The target was a predicted metal-sulfur cluster biosynthetic enzyme of the MinD N-terminal domain family, from Methanopyri.

Target sequence: MPSEEEVLKELKKVKDPHTGLDIVSMRLVEEVNADEENIEVVVRPTNPFCPSALMIVEQVKATLESAFEGVNVDVKLVGHVLTEEEE

Starting nanobody, numbered sequentially: QVQLQESGGGLVQAGGSLRLSCAASGTSSSNPPAGWYRQAPGKEREFVAAIKSSGRTDYADSVKGRFTISRDNAKNTVYLQMNSLKPEDTAVYYCAVLEVSRDTGTYYFYWGQGTQVTVSS

This is the structural model for those sequences.
Amino acid sequence: MPSEEEVLKELKKVKDPHTGLDIVSMRLVEEVNADEENIEVVVRPTNPFCPSALMIVEQVKATLESAFEGVNVDVKLVGHVLTEEEE
Amino acid sequence: QVQLQESGGGLVQAGGSLRLSCAASGTSSSNPPAGWYRQAPGKEREFVAAIKSSGRTDYADSVKGRFTISRDNAKNTVYLQMNSLKPEDTAVYYCAVLEVSRDTGTYYFYWGQGTQVTVSS
């Protein structure tokens, strides 16, 4: 069963290509929820226009799917220009 | 699955105009949030313009007043009209689309392969 601690450890493998720092150290991971069936990660970029945010979301999903087989991985991006802000 | 195909790039003289198209297929929504980014050689990919489901738009400061993002929901196509082009606009232009599953709220991000825009002085 994945724990939030185990998820965060895996997320340290995900680097922001601009800075070279992992996204956990950069405090881009706003929320982690994990149980036996699901992992949900919420990412908030420091720059709402940053194209790296889209790449980071994809890398987070791929990294966690590889590390935790059989678990659904949902990655949400908040505070980005492409995300819905209202309604 | 979702596929994005950019077109409309090319070589143009400074002061000229181009219209980029991004044809989307396989989307579950007819008006997903979409945007354009660009990447010049040796530089990072940067934001150009976005259009949200509501129709609201955002632009990078460097292109405001010159570029217009729009879309045709019947054709599932997003456009970038680029006027008053400058050599600094030379880049590969990529479209991006955000899909949100209504059932789960899961976000899916898709990129096109890019189209080259070259503006000569």

All structures and binding effects were computed, not measured, and could be mistaken.

## Candidate 1: Y108N

Regarding the target, the Y108N variant was predicted to bind about as well as the starting nanobody. Neither had a reliable binding mode, so the exchange of a CDR3 aromatic ring for a small amide could not be interpreted. The starting design remained the incumbent.

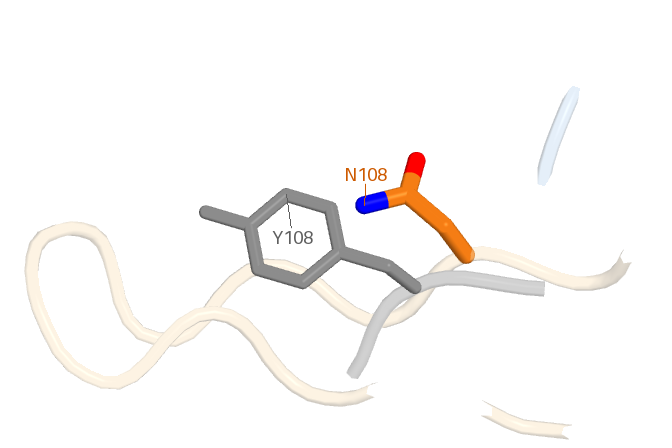
Y108N, with the old side chain gray and the new one orange; target residues, blue in these close-ups, are too distant to appear. Here and below, any dashes link polar atoms that lie close in one sampled model; the text counts only contacts that most of the models share.

## Candidate 2: D58H+L98H+T106S

With D58H+L98H+T106S, the predicted association with the target improved, and this candidate became the incumbent. A defined binding mode emerged. In CDR2, H58 rested against target F49 and V81. In CDR3, H98 lay against target L82 and T83 and hydrogen-bonded to the L82 backbone, while S106 only grazed target K61, V73 and D74. Losing a charge beside hydrophobic residues and gaining a polar anchor may both have helped, but neither was tested alone.

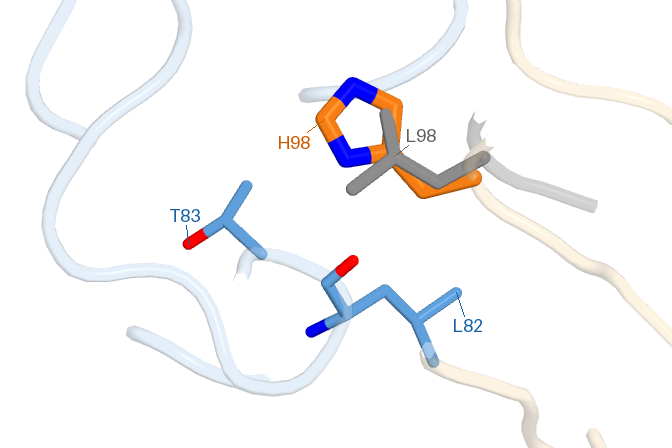
L98H with target L82 and T83.

## Candidate 3: P33S+A50F+F109D

As far as modelled binding went, P33S+A50F+F109D was severely detrimental, and it was discarded. No reliable binding mode remained. In the incumbent, P33 of CDR1 had touched target L82, T83 and E84, A50 of CDR2 had met target V81, and F109 of CDR3 had covered target L54, V57 and L77. A carboxylate would suit that last, hydrophobic patch poorly, though any of the mutations could have contributed.

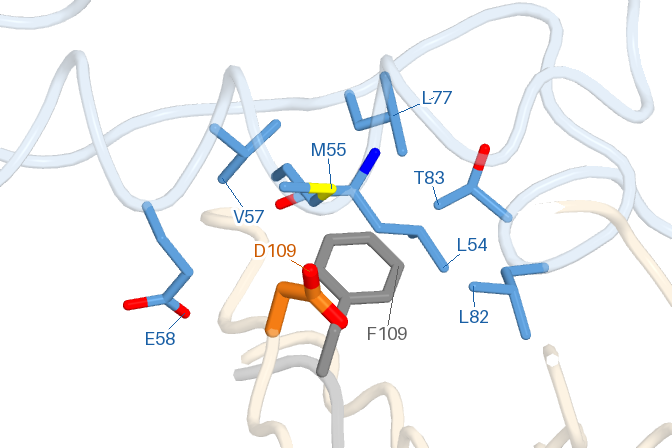
F109D with target L54, V57, L77 and their neighbours.

## Candidate 4: P33F+A50M+F109M

Mutant P33F+A50M+F109M showed greatly diminished binding in the prediction and was rejected. The same positions now all carried large nonpolar side chains, yet the binding mode again became uncertain. Hydrophobicity alone was apparently insufficient: the new residues at binder positions 33 and 50 may have been too bulky, or methionine a poor stand-in for a flat ring.

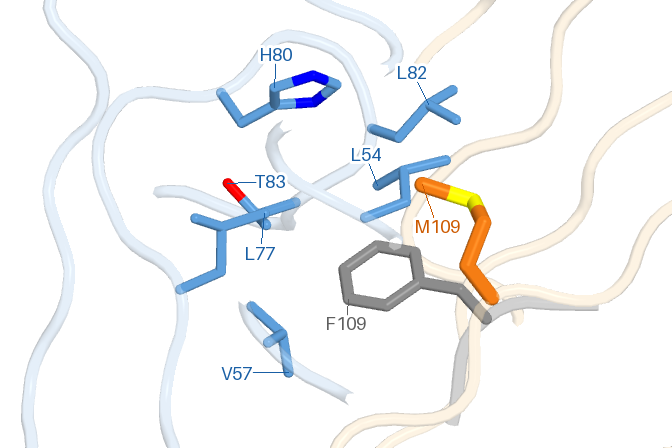
F109M, laid onto the earlier design's pose, with target L54, V57, L77 and L82.

## Candidate 5: G35F+A50G+F109Y

The predicted affinity of G35F+A50G+F109Y came out far behind that of the incumbent, which was retained. Again there was no trustworthy binding mode. The mutations put a ring where CDR1 glycine had just brushed target L82, removed the methyl group facing target V81, and added a hydroxyl to the ring on the hydrophobic patch. Their separate costs were unknown.

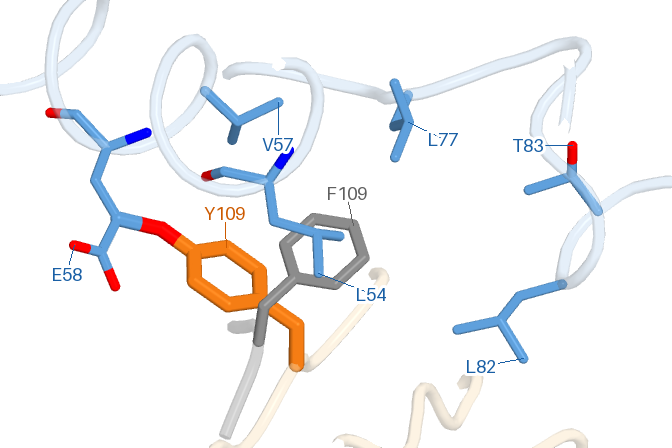
F109Y with target L54, V57, E58 and L77.

## Candidate 6: Y107D

When Y107D was introduced into the incumbent, predicted binding improved, and the mutation was kept. The CDR3 tyrosine had made no persistent contact. D107 lay against target K76 and hydrogen-bonded to the backbone of target L77, while its own backbone bonded to target K61 and the V75 backbone. The smaller residue probably let CDR3 settle along the edge of the target strand. Binder T104 also gained a hydrogen bond to target D74.

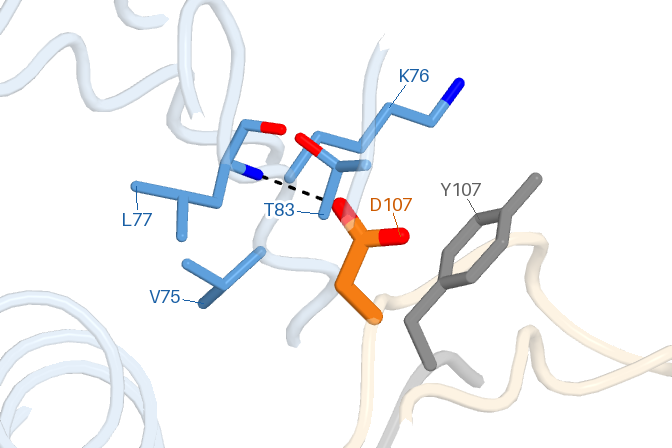
Y107D with target V75, K76, L77 and T83.

## Candidate 7: S54E+R56Y

Regarding the target, the S54E+R56Y variant was computed to be about as good a binder as the incumbent, and it was not adopted. In CDR2, S54 had hydrogen-bonded to target E85, whereas E54 only skimmed E85 and E86. Y56 touched target E86 as the arginine had. Tolerance of a more negative loop suggested that the target's acidic tail contributed little.

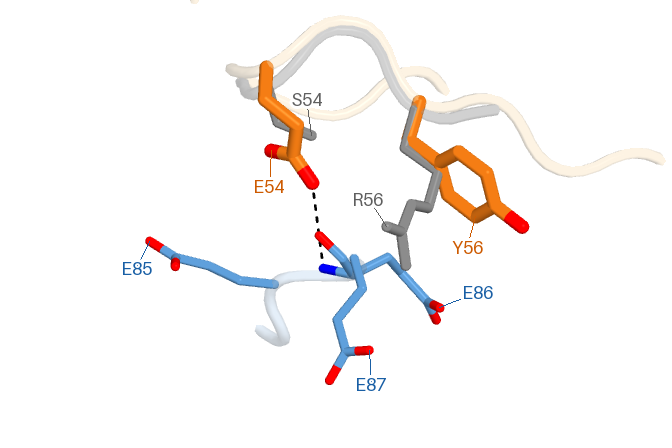
S54E+R56Y with target E85, E86 and E87.

## Candidate 8: K52R

With K52R, the modelled association seemed to hold, and the incumbent stayed. This CDR2 arginine preserved the lysine's hydrogen bond to the target E84 backbone and its contact with E84 and E85, but no longer touched target V81. Either long, basic side chain appeared to serve.

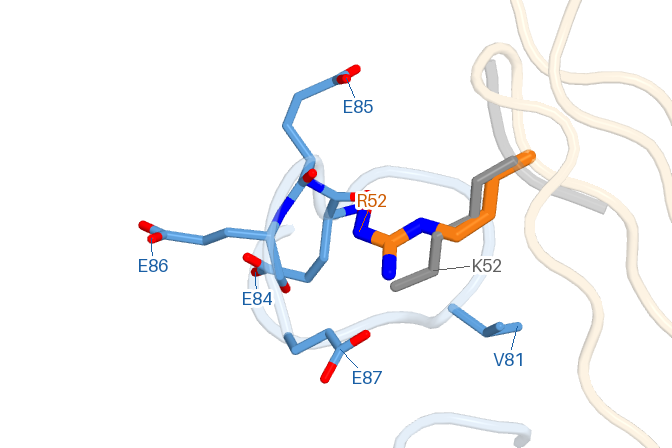
K52R with target V81 and E84 to E87.

## Candidate 9: H58N+Y108N

As far as predicted binding went, H58N+Y108N was beneficial, and both mutations were carried forward. N58 kept the histidine's contact with target V81, lost that with F49, and hydrogen-bonded to target E86. N108 formed a hydrogen bond to target K61, against which the tyrosine had merely rested. Binder R56 also gained a salt bridge to target E86.

Small amides plausibly suited these charged neighbours, although the credit could not be divided. Y108N had made no apparent difference earlier, but in a design without a defined interface.

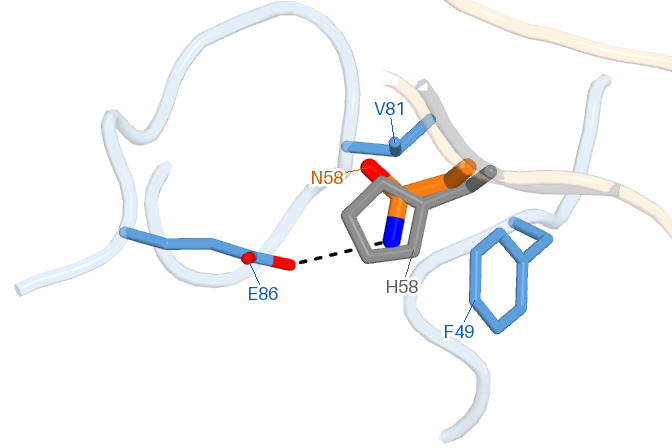
H58N with target F49, V81 and E86.

## Candidate 10: K52R

Mutant K52R, made on the new incumbent, preserved predicted binding and was not retained. The lysine's hydrogen bonds to the backbone of target V81 and E84 gave way to a salt bridge with E84, while binder R56 lost its bridge to target E86. The rearrangement seemed an even trade.

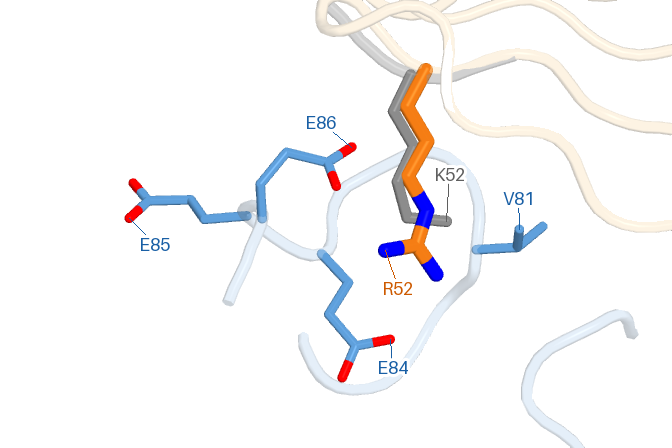
K52R with target V81, E84, E85 and E86.

## Candidate 11: D107S

The computed affinity of the D107S variant came out about even with the incumbent's, so aspartate stayed. Serine maintained the backbone pairing with target V75, the contact with K76 and the bond to the L77 backbone, although the bond to target K61 disappeared. The earlier gain at binder position 107 therefore probably reflected a small polar side chain more than a negative charge.

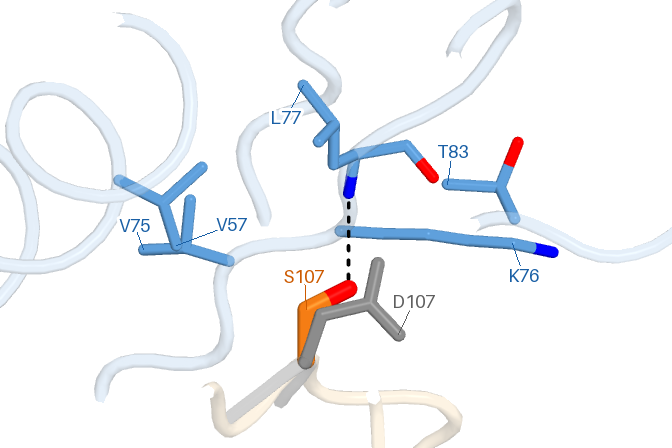
D107S with target V75, K76 and L77.

## Candidate 12: A34S+S106A

When A34S+S106A was introduced, predicted binding was weakened, and the pair was dropped. CDR1 position 34 made only glancing contact with target L82 either way. S106, by contrast, had hydrogen-bonded to the backbone of target V73 and V75 and, through its own backbone, to D74. Alanine merely touched target D74, and binder D107 and N108 lost their bonds to target K61. The missing hydroxyl was the likelier cause, though it was not isolated.

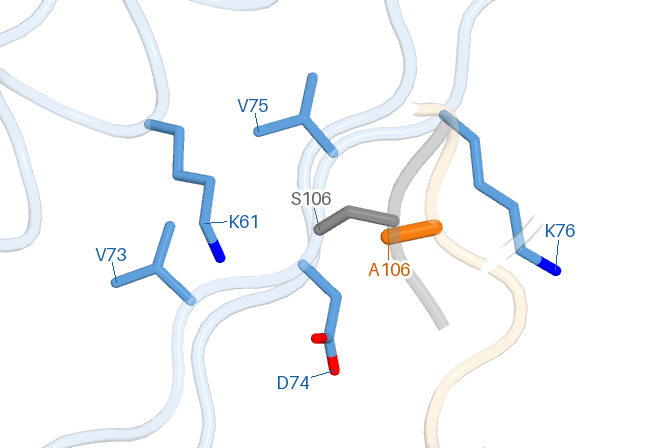
S106A with target K61 and V73 to K76.

## Candidate 13: S106D

Regarding the target, the S106D variant was a worse predicted binder than the incumbent and was set aside. Aspartate formed a salt bridge with target K61 but sat near the like charge of target D74. The serine's bonds to the strand vanished, as did the pairing of binder D107 with target V75. A salt bridge apparently could not replace a small hydroxyl fitted against the backbone.

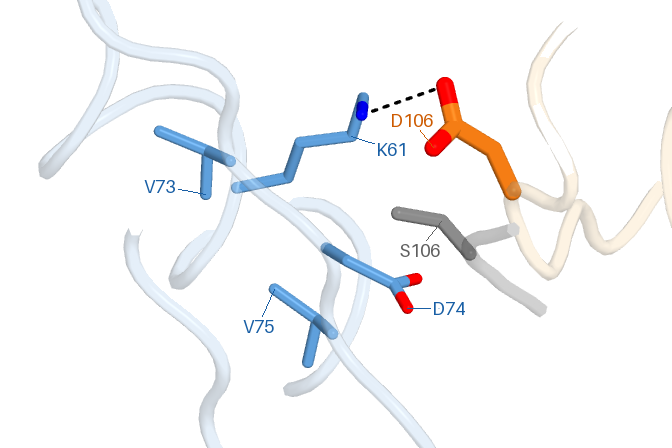
S106D with target K61, V73, D74 and V75.

## Candidate 14: S101D

With S101D, the association improved in the prediction, giving a new incumbent. Neither serine nor aspartate at this CDR3 position touched the target consistently, and some contacts elsewhere were lost, including the salt bridge from binder R56 to target E86. The contacts did not explain the gain.

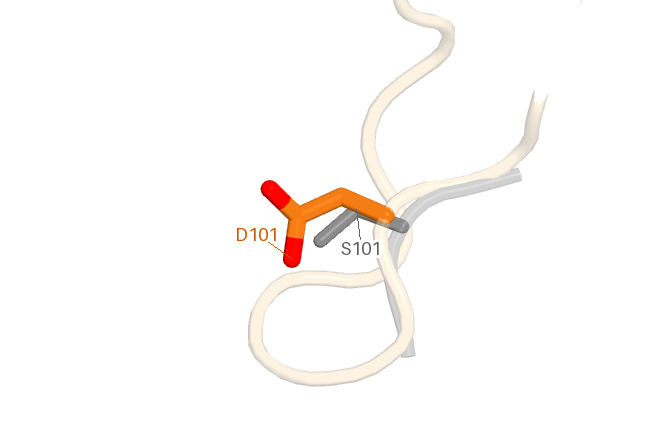
S101D, with no target residue near enough to be drawn.

## Candidate 15: F109T

As far as computed binding went, F109T was strongly detrimental, and phenylalanine was retained. Its ring had spanned target L54, V57, L77 and T83. In the variant the nanobody shifted, and T109 instead met target F49 and P51, hydrogen-bonding to the F49 backbone. Binder E44, K52 and H98 lost hydrogen bonds to the target. This single mutation suggested that the ring anchored the whole arrangement, consistent with the earlier candidates that replaced it.

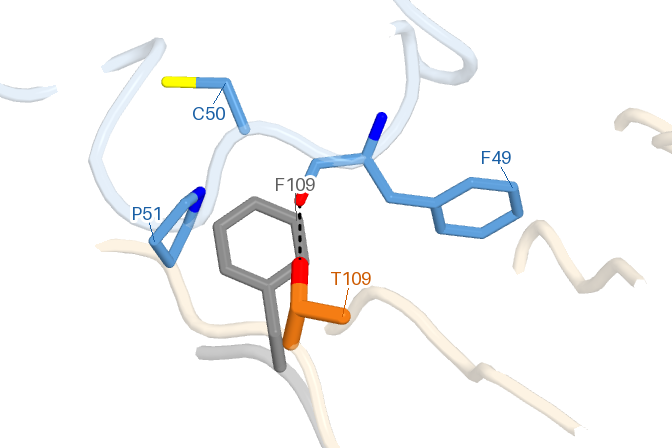
F109T, with the old binder laid onto the new pose, beside target F49, C50 and P51.

## Candidate 16: T104S

Mutant T104S had diminished predicted binding and was not kept. The CDR3 threonine had rested on target N72. Serine instead hydrogen-bonded to target K61, which also gained a salt bridge to binder D101 but lost its bond to binder N108. The threonine methyl group may have helped position the loop, and the new polar contacts did not compensate.

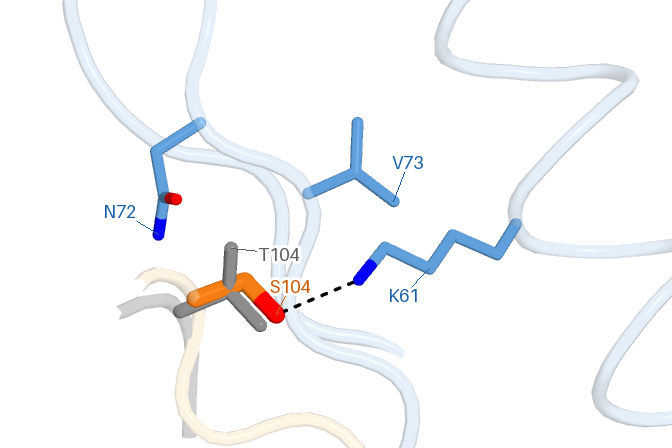
T104S with target K61, N72 and V73.

## Candidate 17: P33R+R56K+H98L

The predicted affinity of P33R+R56K+H98L came out far behind the incumbent's, and it was rejected. R33 gave up the proline's contact with target L82 for a bond to the T83 backbone and a salt bridge with E85. K56 bridged to target E86, where arginine had touched E87. L98 still met target T83 but lost the histidine's contact and hydrogen bond with L82. The new salt bridges seemed a poor exchange for the hold on target L82, although no single mutation could be blamed.

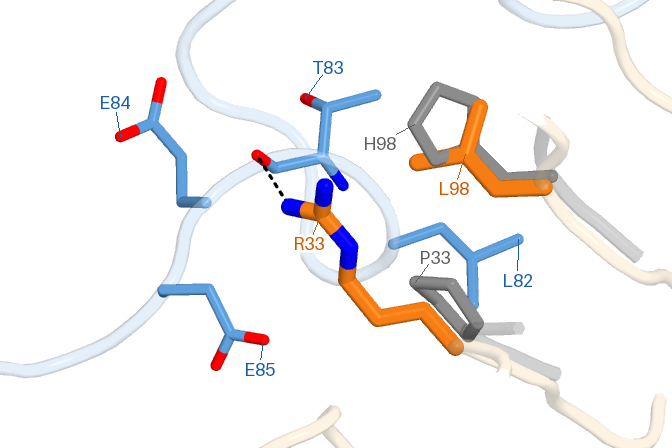
P33R and H98L with target L82 to E85.

## What the predictions favored

The best design was candidate 14, carrying D58N+L98H+S101D+T106S+Y107D+Y108N. It was predicted to bind far better than the start, with a confidently modelled interface.

Final sequence: QVQLQESGGGLVQAGGSLRLSCAASGTSSSNPPAGWYRQAPGKEREFVAAIKSSGRTNYADSVKGRFTISRDNAKNTVYLQMNSLKPEDTAVYYCAVHEVDRDTGSDNFYWGQGTQVTVSS

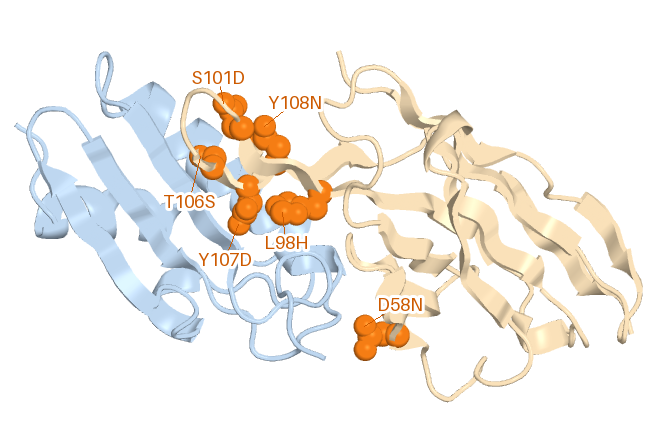
The final complex, with the target pale blue, the binder pale orange and side chains that differ from the start as orange spheres.

The predictions favored a hydrophobic anchor next to a backbone-bonded edge. Binder position 109 called for phenylalanine over target L54, V57 and L77. Along the target strand from N72 to L77, the preferred binder residues were threonine at 104, serine at 106 and a small polar residue, aspartate or serine, at 107. Aspartate at 101 was favored for reasons unclear.

With support only from combined mutations, the models also favored binder H98, P33, A50 and N58 around target V81 to T83, and N108 beside target K61. Lysine or arginine served at binder position 52. The untested framework residues Y37, E44, R45, F47 and W111 completed the interface around target H18, F49, P51 and L54.

The predictions argued against replacing the ring at binder position 109, putting a bulky residue at 107 or an acid at 106, and giving up close packing or backbone hydrogen bonds for salt bridges to target K61 or the acidic tail.